The binder covered a surface of the C-terminal domain-containing protein of the microcin J25-processing McjB family from Longimonas, where short helical stretches meet strands and loops. Much of this surface is hydrophobic, with arginines along its margins.

Target sequence: MALFNRLYSLARVAWHVPWRRRRALAQALVAVPLAWAALRLVPFQRVVQASAPQPRRTADERELGRRVWAGAVVSHALFPRRPCLPQSLATRYLLARAGCPTALRIGVQRRGAGLAAHAWLERDGVPITDPDGPTSFAPLQAPSAL

Starting minibinder, 74 residues: DDEFEEILEEFYNEMKEEDGIEEFDESFREFFEARMREQFLLTKELGMSREERRREMRREFEEFRRRLKEVLNR

Co-folded model of the target and the binder:
Amino acid sequence: MALFNRLYSLARVAWHVPWRRRRALAQALVAVPLAWAALRLVPFQRVVQASAPQPRRTADERELGRRVWAGAVVSHALFPRRPCLPQSLATRYLLARAGCPTALRIGVQRRGAGLAAHAWLERDGVPITDPDGPTSFAPLQAPSAL
Amino acid sequence: DDEFEEILEEFYNEMKEEDGIEEFDESFREFFEARMREQFLLTKELGMSREERRREMRREFEEFRRRLKEVLNR
């Protein structure tokens, strides 16, 4: 039931945004679940490599923002705890196809007596999917750079 | 697979007992399990026996733990 409510909310968002944002949402609706499934079925390194296809065109700056937004919105709609690794991988793929290769970063931090991790994307060394998060996370290991 | 889940539970318990980590946020579980699953799938692809697979999984976990300690202690 909670999933259907989140999907309904996503449909409401899609109805009120420009067509280019709706197209980005549609692309993310395919890419995010595929990234999630691939991480369960395919070795991690191969998924990381597949999320960085060679760009076929020059960067479109306005499209980059739409795809980052779509990746986040769709991930939140599909998963209540919003898994950051599938979101980052799917978004990385969509950005690369829009002409913006990015670097995947994974970091860890202590949270009280527990441990948390976060995955995010950087463009030219600047975080683009979580501008406030990387400063609190110690980089654990990054896949090979683009 | 029940074998993979058994191995994961063992590794989580070791981190709790030996490294003093009482809880694992879902974000960490997502990443750690993806890394361990990568090794598990590789051992299956290579046709390793159950004993060989557990040995390779242990080796990968110890390397991950070593790096984790280095990062968290900085």

All structures and binding effects described here were computed, and none was measured.

## Round 1: Position 38

E to S at position 38, in the binder's second helix, improved predicted binding. The glutamate had lain against target P43, F44 and Q45, hydrogen bonding to the Q45 backbone. Serine stayed against P43 and F44 and bonded to the F44 backbone instead, suggesting that a short polar group suited this helix start. Binder E45 also gained a salt bridge to target R46, although binder E30 and R35 lost contacts. This became the baseline.

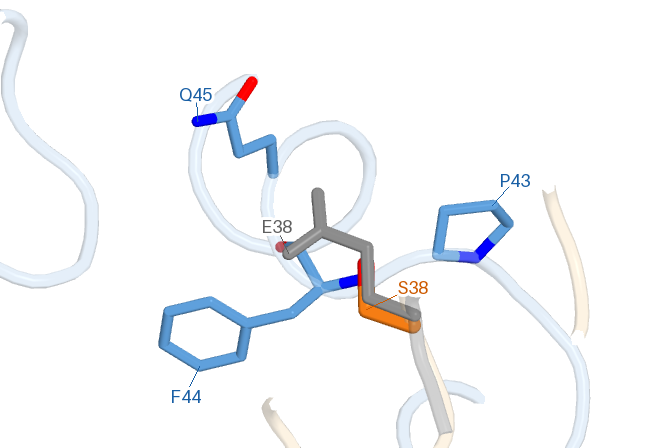
E to S at position 38 beside target P43, F44 and Q45, with the old side chain gray, the new one orange and the target blue. Dashes in these pictures mark polar contacts in a single prediction; the description keeps to bonds found in a majority of the models.

## Round 2: Positions 26 and 27

E to D at position 26 with S to D at position 27 came out ahead in the prediction. Binder D26 formed a salt bridge with target R81, which E26 had only grazed. Binder residue 27 moved its hydrogen bond from the backbone of target A117 to that of C84. Binder D25 picked up the A117 backbone, and binder E30 paired with target R40. Better charge pairing may have helped, though neither mutation was tested alone. Both were kept.

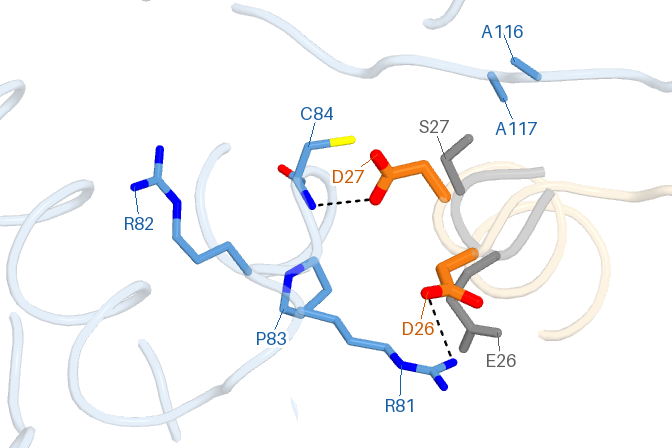
E to D at position 26 and S to D at position 27, near target R81, C84 and A117.

## Round 3: Position 27

D to Y at position 27 was predicted to weaken binding. Tyrosine still touched target C84 but bonded to the R82 backbone. Binder E30 traded target R40 and P86 for a bond to the L85 backbone, and binder F31 left L85, so the ring probably disturbed its neighbours. Aspartate stayed.

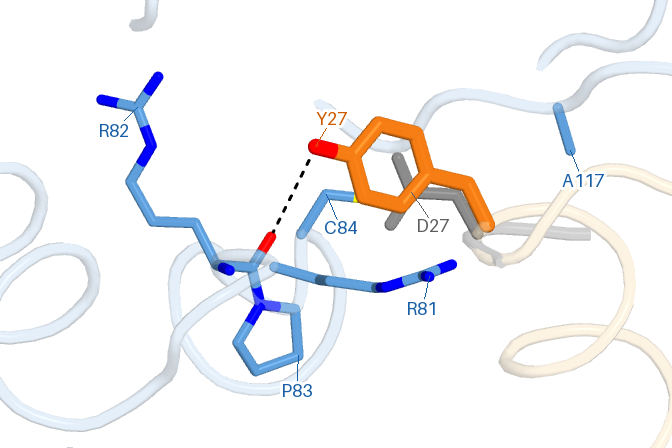
D to Y at position 27, near target R82 and C84.

## Round 4: Positions 30, 38 and 45

E to Y at position 30, S to A at position 38 and E to D at position 45 together sharply reduced predicted binding and were dropped. The binder could no longer be placed reliably. The mutations removed the charge facing target R40 and the hydroxyl bonding to target F44, and shortened the acid reaching target R46; any of these could have mattered.

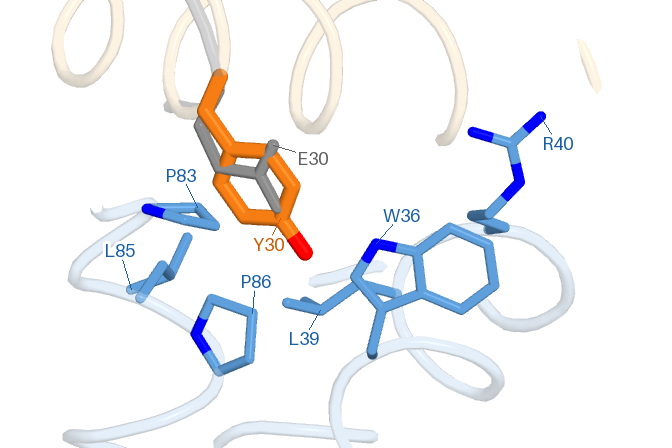
E to Y at position 30, near target R40, L85 and P86.

## Round 5: Positions 2, 31 and 74

Predicted binding improved with D to E at position 2, F to Y at position 31 and R to Q at position 74. Binder Y31 rested on target F44, L85, I106 and L140, just as phenylalanine had, and the other positions made no lasting contact before or after. The contacts did not explain the gain. All three entered the baseline.

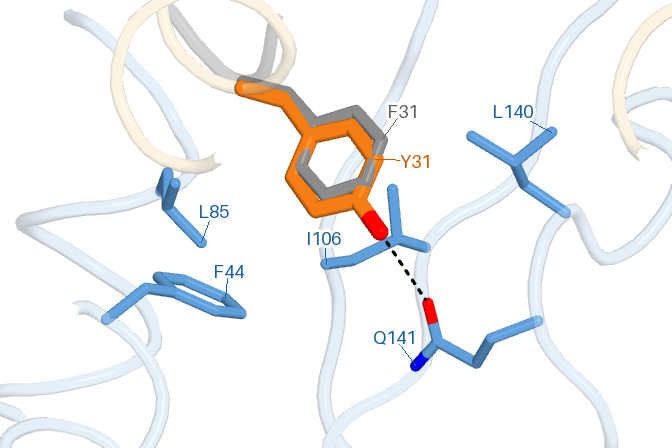
F to Y at position 31, among target F44, L85, I106 and L140.

## Round 6: Positions 43, 46 and 71

T to A at position 43, L to K at position 46 and V to A at position 71 left predicted binding essentially unchanged. The first two lay outside the interface. Binder V71 had leaned on target A138 and L140, whereas alanine only skimmed that area, so this packing seemed dispensable. The baseline stood.

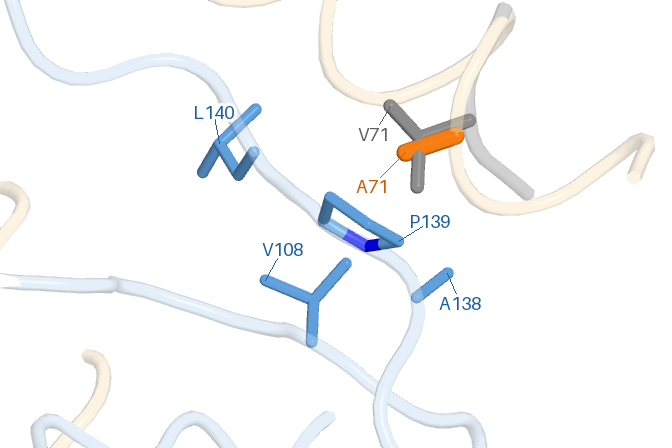
V to A at position 71, near target V108, A138 and L140.

## Round 7: Position 20

G to Q at position 20 came out about level in the prediction and was not kept. Either residue in this binder loop merely brushed target A113.

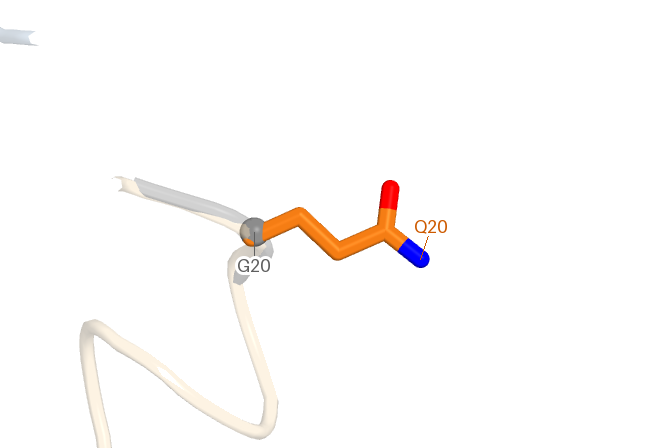
G to Q at position 20, with no target residue near enough to draw.

## Round 8: Positions 1 and 35

D to S at position 1 with R to L at position 35 made little predicted difference. Binder residue 1 remained free of steady contacts. Leucine kept the arginine's contact with target F44 and added P143, without evident benefit. Neither was retained.

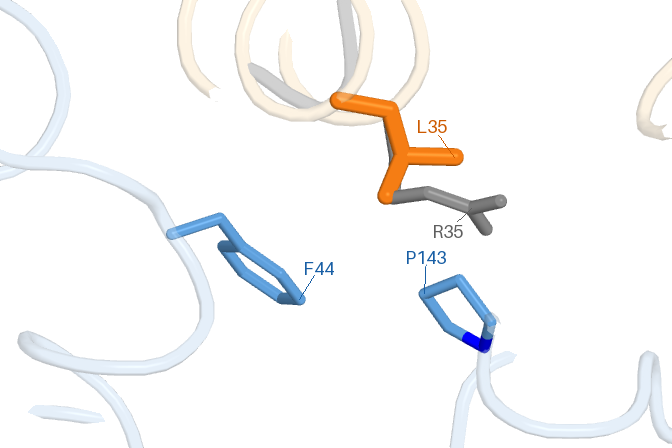
R to L at position 35, beside target F44 and P143.

## Round 9: Position 72

Predicted binding held steady with L to T at position 72, in the binder's third helix. Leucine had covered target V108, Q109, R110 and L115, while threonine made only glancing contact. A large side chain appeared unnecessary here, but the baseline kept leucine.

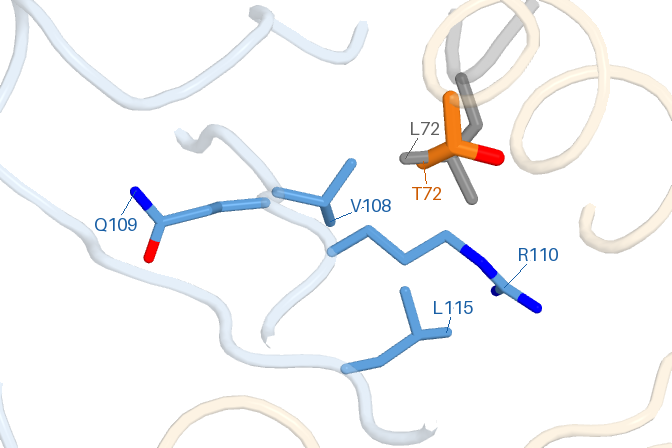
L to T at position 72, near target V108, R110 and L115.

## Round 10: Positions 28, 67 and 72

F to Q at position 28, R to W at position 67 and L to P at position 72 came out far behind in the prediction and were discarded. No dependable binding arrangement emerged. Binder F28 had nestled against target V108, L115, A116 and A117, while binder R67 was peripheral. A polar amide in that hydrophobic patch and a proline within a helix were both plausible causes.

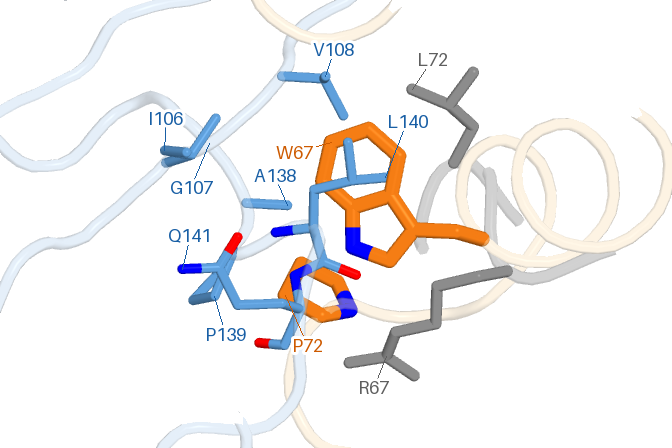
R to W at position 67 and L to P at position 72, overlaid on the baseline pose near target V108, L140 and Q141.

## Round 11: Position 27

D to F at position 27 reduced predicted binding and was set aside. The ring spread over target P83 to L85 and A117 to A119, but could not make aspartate's hydrogen bond to the C84 backbone. As with tyrosine, binder residues 30 and 31 lost their packing against target P86 and L85 respectively, again suggesting that bulk here cost the neighbours.

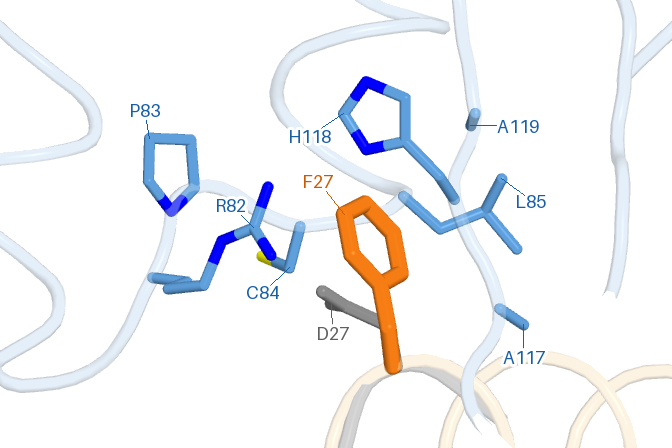
D to F at position 27, among target C84, L85, A117 and H118.

## Round 12: Positions 68, 71 and 72

L to R at position 68, V to R at position 71 and L to A at position 72 were predicted to weaken binding greatly, leaving the binder's placement uncertain. Smaller residues had been tolerated separately at 71 and 72, so the likelier problem was charge facing hydrophobic target V108, L115 and L140, with target R110 nearby. None was carried forward.

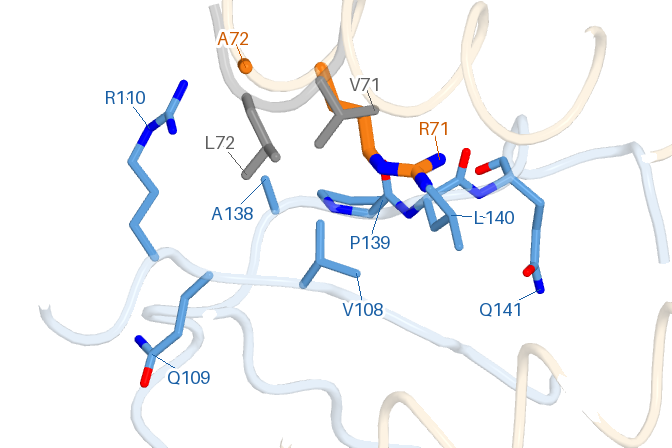
V to R at position 71 and L to A at position 72, overlaid on the baseline pose near target V108, R110 and L140.

## Round 13: Position 22

With E to D at position 22, predicted binding was about the same. The main-chain hydrogen bond to target A113 persisted, and an added bond to the G114 backbone brought no clear gain. Glutamate remained.

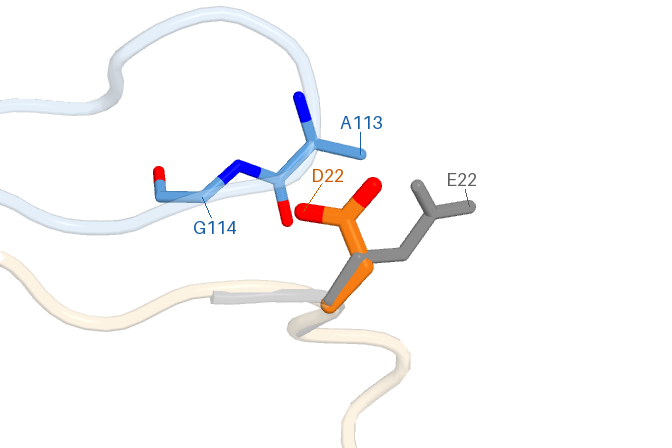
E to D at position 22, beside target A113 and G114.

## Round 14: Positions 25, 31 and 72

D to S at position 25, Y to F at position 31 and L to F at position 72 came out behind in the prediction. Binder residue 25 lost its salt bridge to target R111, and residue 31 lost target F44 and L85. Binder F72 kept leucine's partners, but binder F28 slipped off target V108, and L68 off target L115. Phenylalanine at 31 had reached F44 and L85 earlier, so the looser packing may have reflected the combination. The baseline was retained.

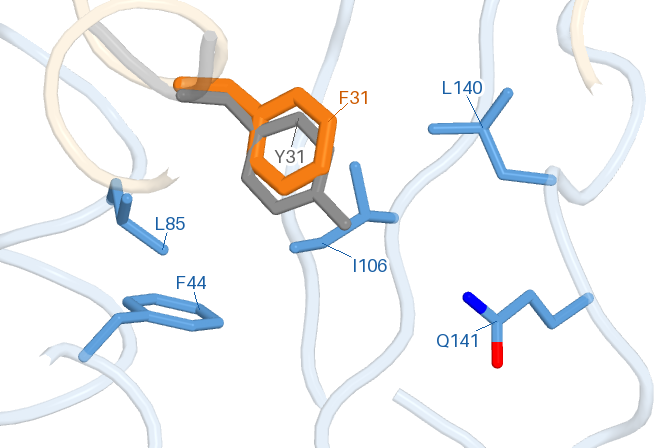
Y to F at position 31, near target F44, L85, I106 and L140.

## Round 15: Position 73

N to R at position 73 had no clear effect on predicted binding and was not adopted. Asparagine's hydrogen bond to target R110 vanished without replacement, implying that it contributed little.

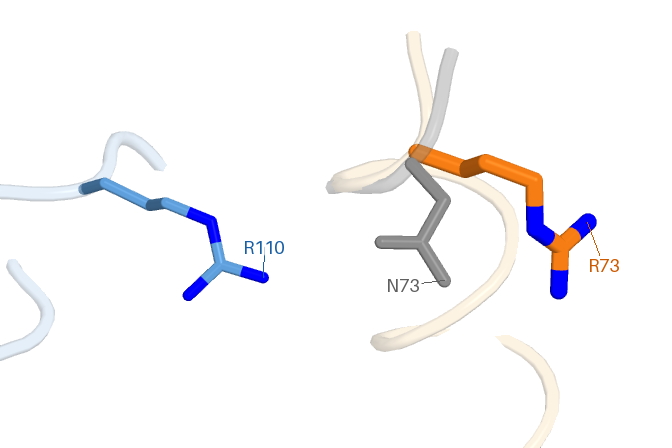
N to R at position 73, near target R110.

## Round 16: Position 23

E to Y at position 23 roughly tied with the baseline in the prediction and was left out. The main-chain bond to target L115 survived, while new contacts with target G114 and the R111 backbone apparently added little.

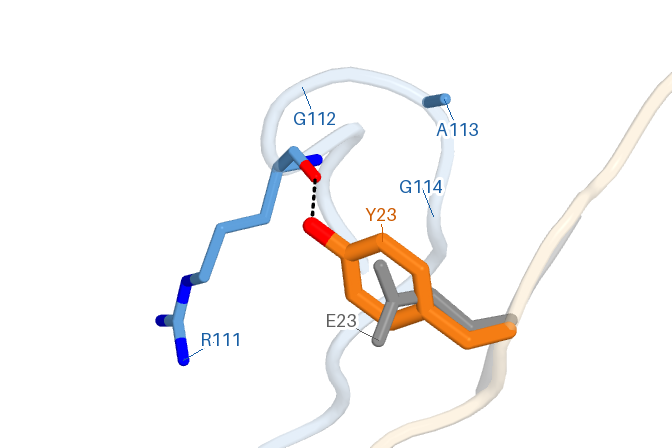
E to Y at position 23, alongside target R111 to G114.

## Round 17: Positions 22, 24 and 26

E to K at position 22, F to L at position 24 and D to E at position 26 left predicted binding much as it was. They kept their respective target partners, A113, L115 and R81, although binder I21 lost target G114. Either acid could evidently pair with R81. The baseline did not change.

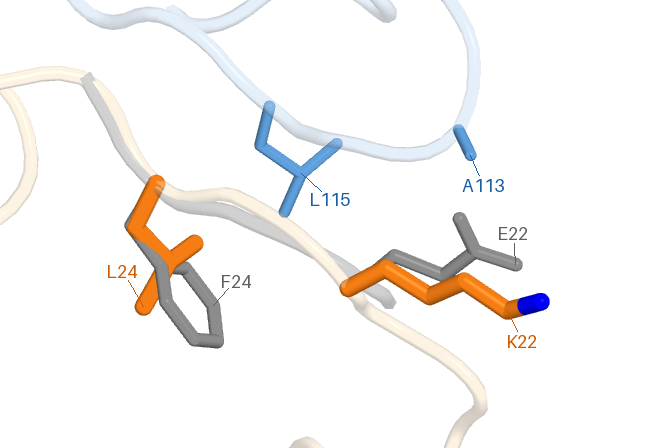
E to K at position 22 and F to L at position 24, near target A113 and L115.

## The resulting design

The best design came from round 5 and carried E2, D26, D27, Y31, S38 and Q74. It came out far ahead of the start in the prediction, with a confidently modelled interface.

Final sequence: DEEFEEILEEFYNEMKEEDGIEEFDDDFREYFEARMRSQFLLTKELGMSREERRREMRREFEEFRRRLKEVLNQ

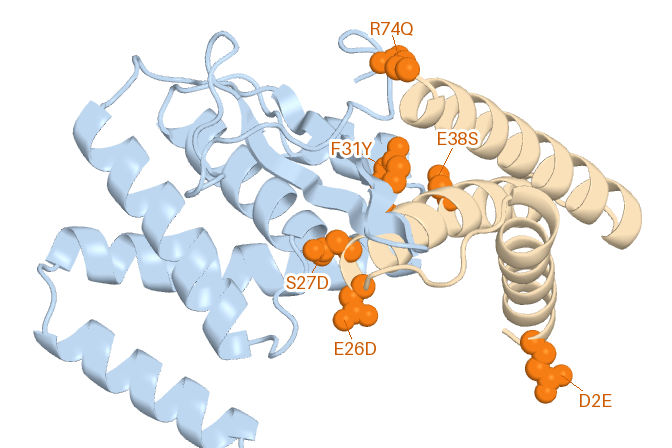
The final complex, with the target pale blue, the binder pale orange and side chains differing from the start as orange spheres.

## What this target wants

The predictions favored a hydrophobic centre, with aromatic binder residues at 28 and 31 and leucine at 68 covering target F44, L85, I106, V108, L115 and L140. Around it, they favored acids at binder positions 25, 26, 30 and 45, facing target R111, R81, R40 and R46, although these preferences all rested on grouped mutations. The clearest evidence was for short side chains that bond to target backbone: aspartate at 27 and serine at 38.

Binder positions 22 and 23 attached through their main chain and tolerated different side chains, and 71 or 72 could be trimmed. The predictions argued against aromatic rings at 27 and, less directly, against a polar residue at 28, arginines or proline on the third helix's contact face, and altering the polar contacts at 30, 38 and 45 together.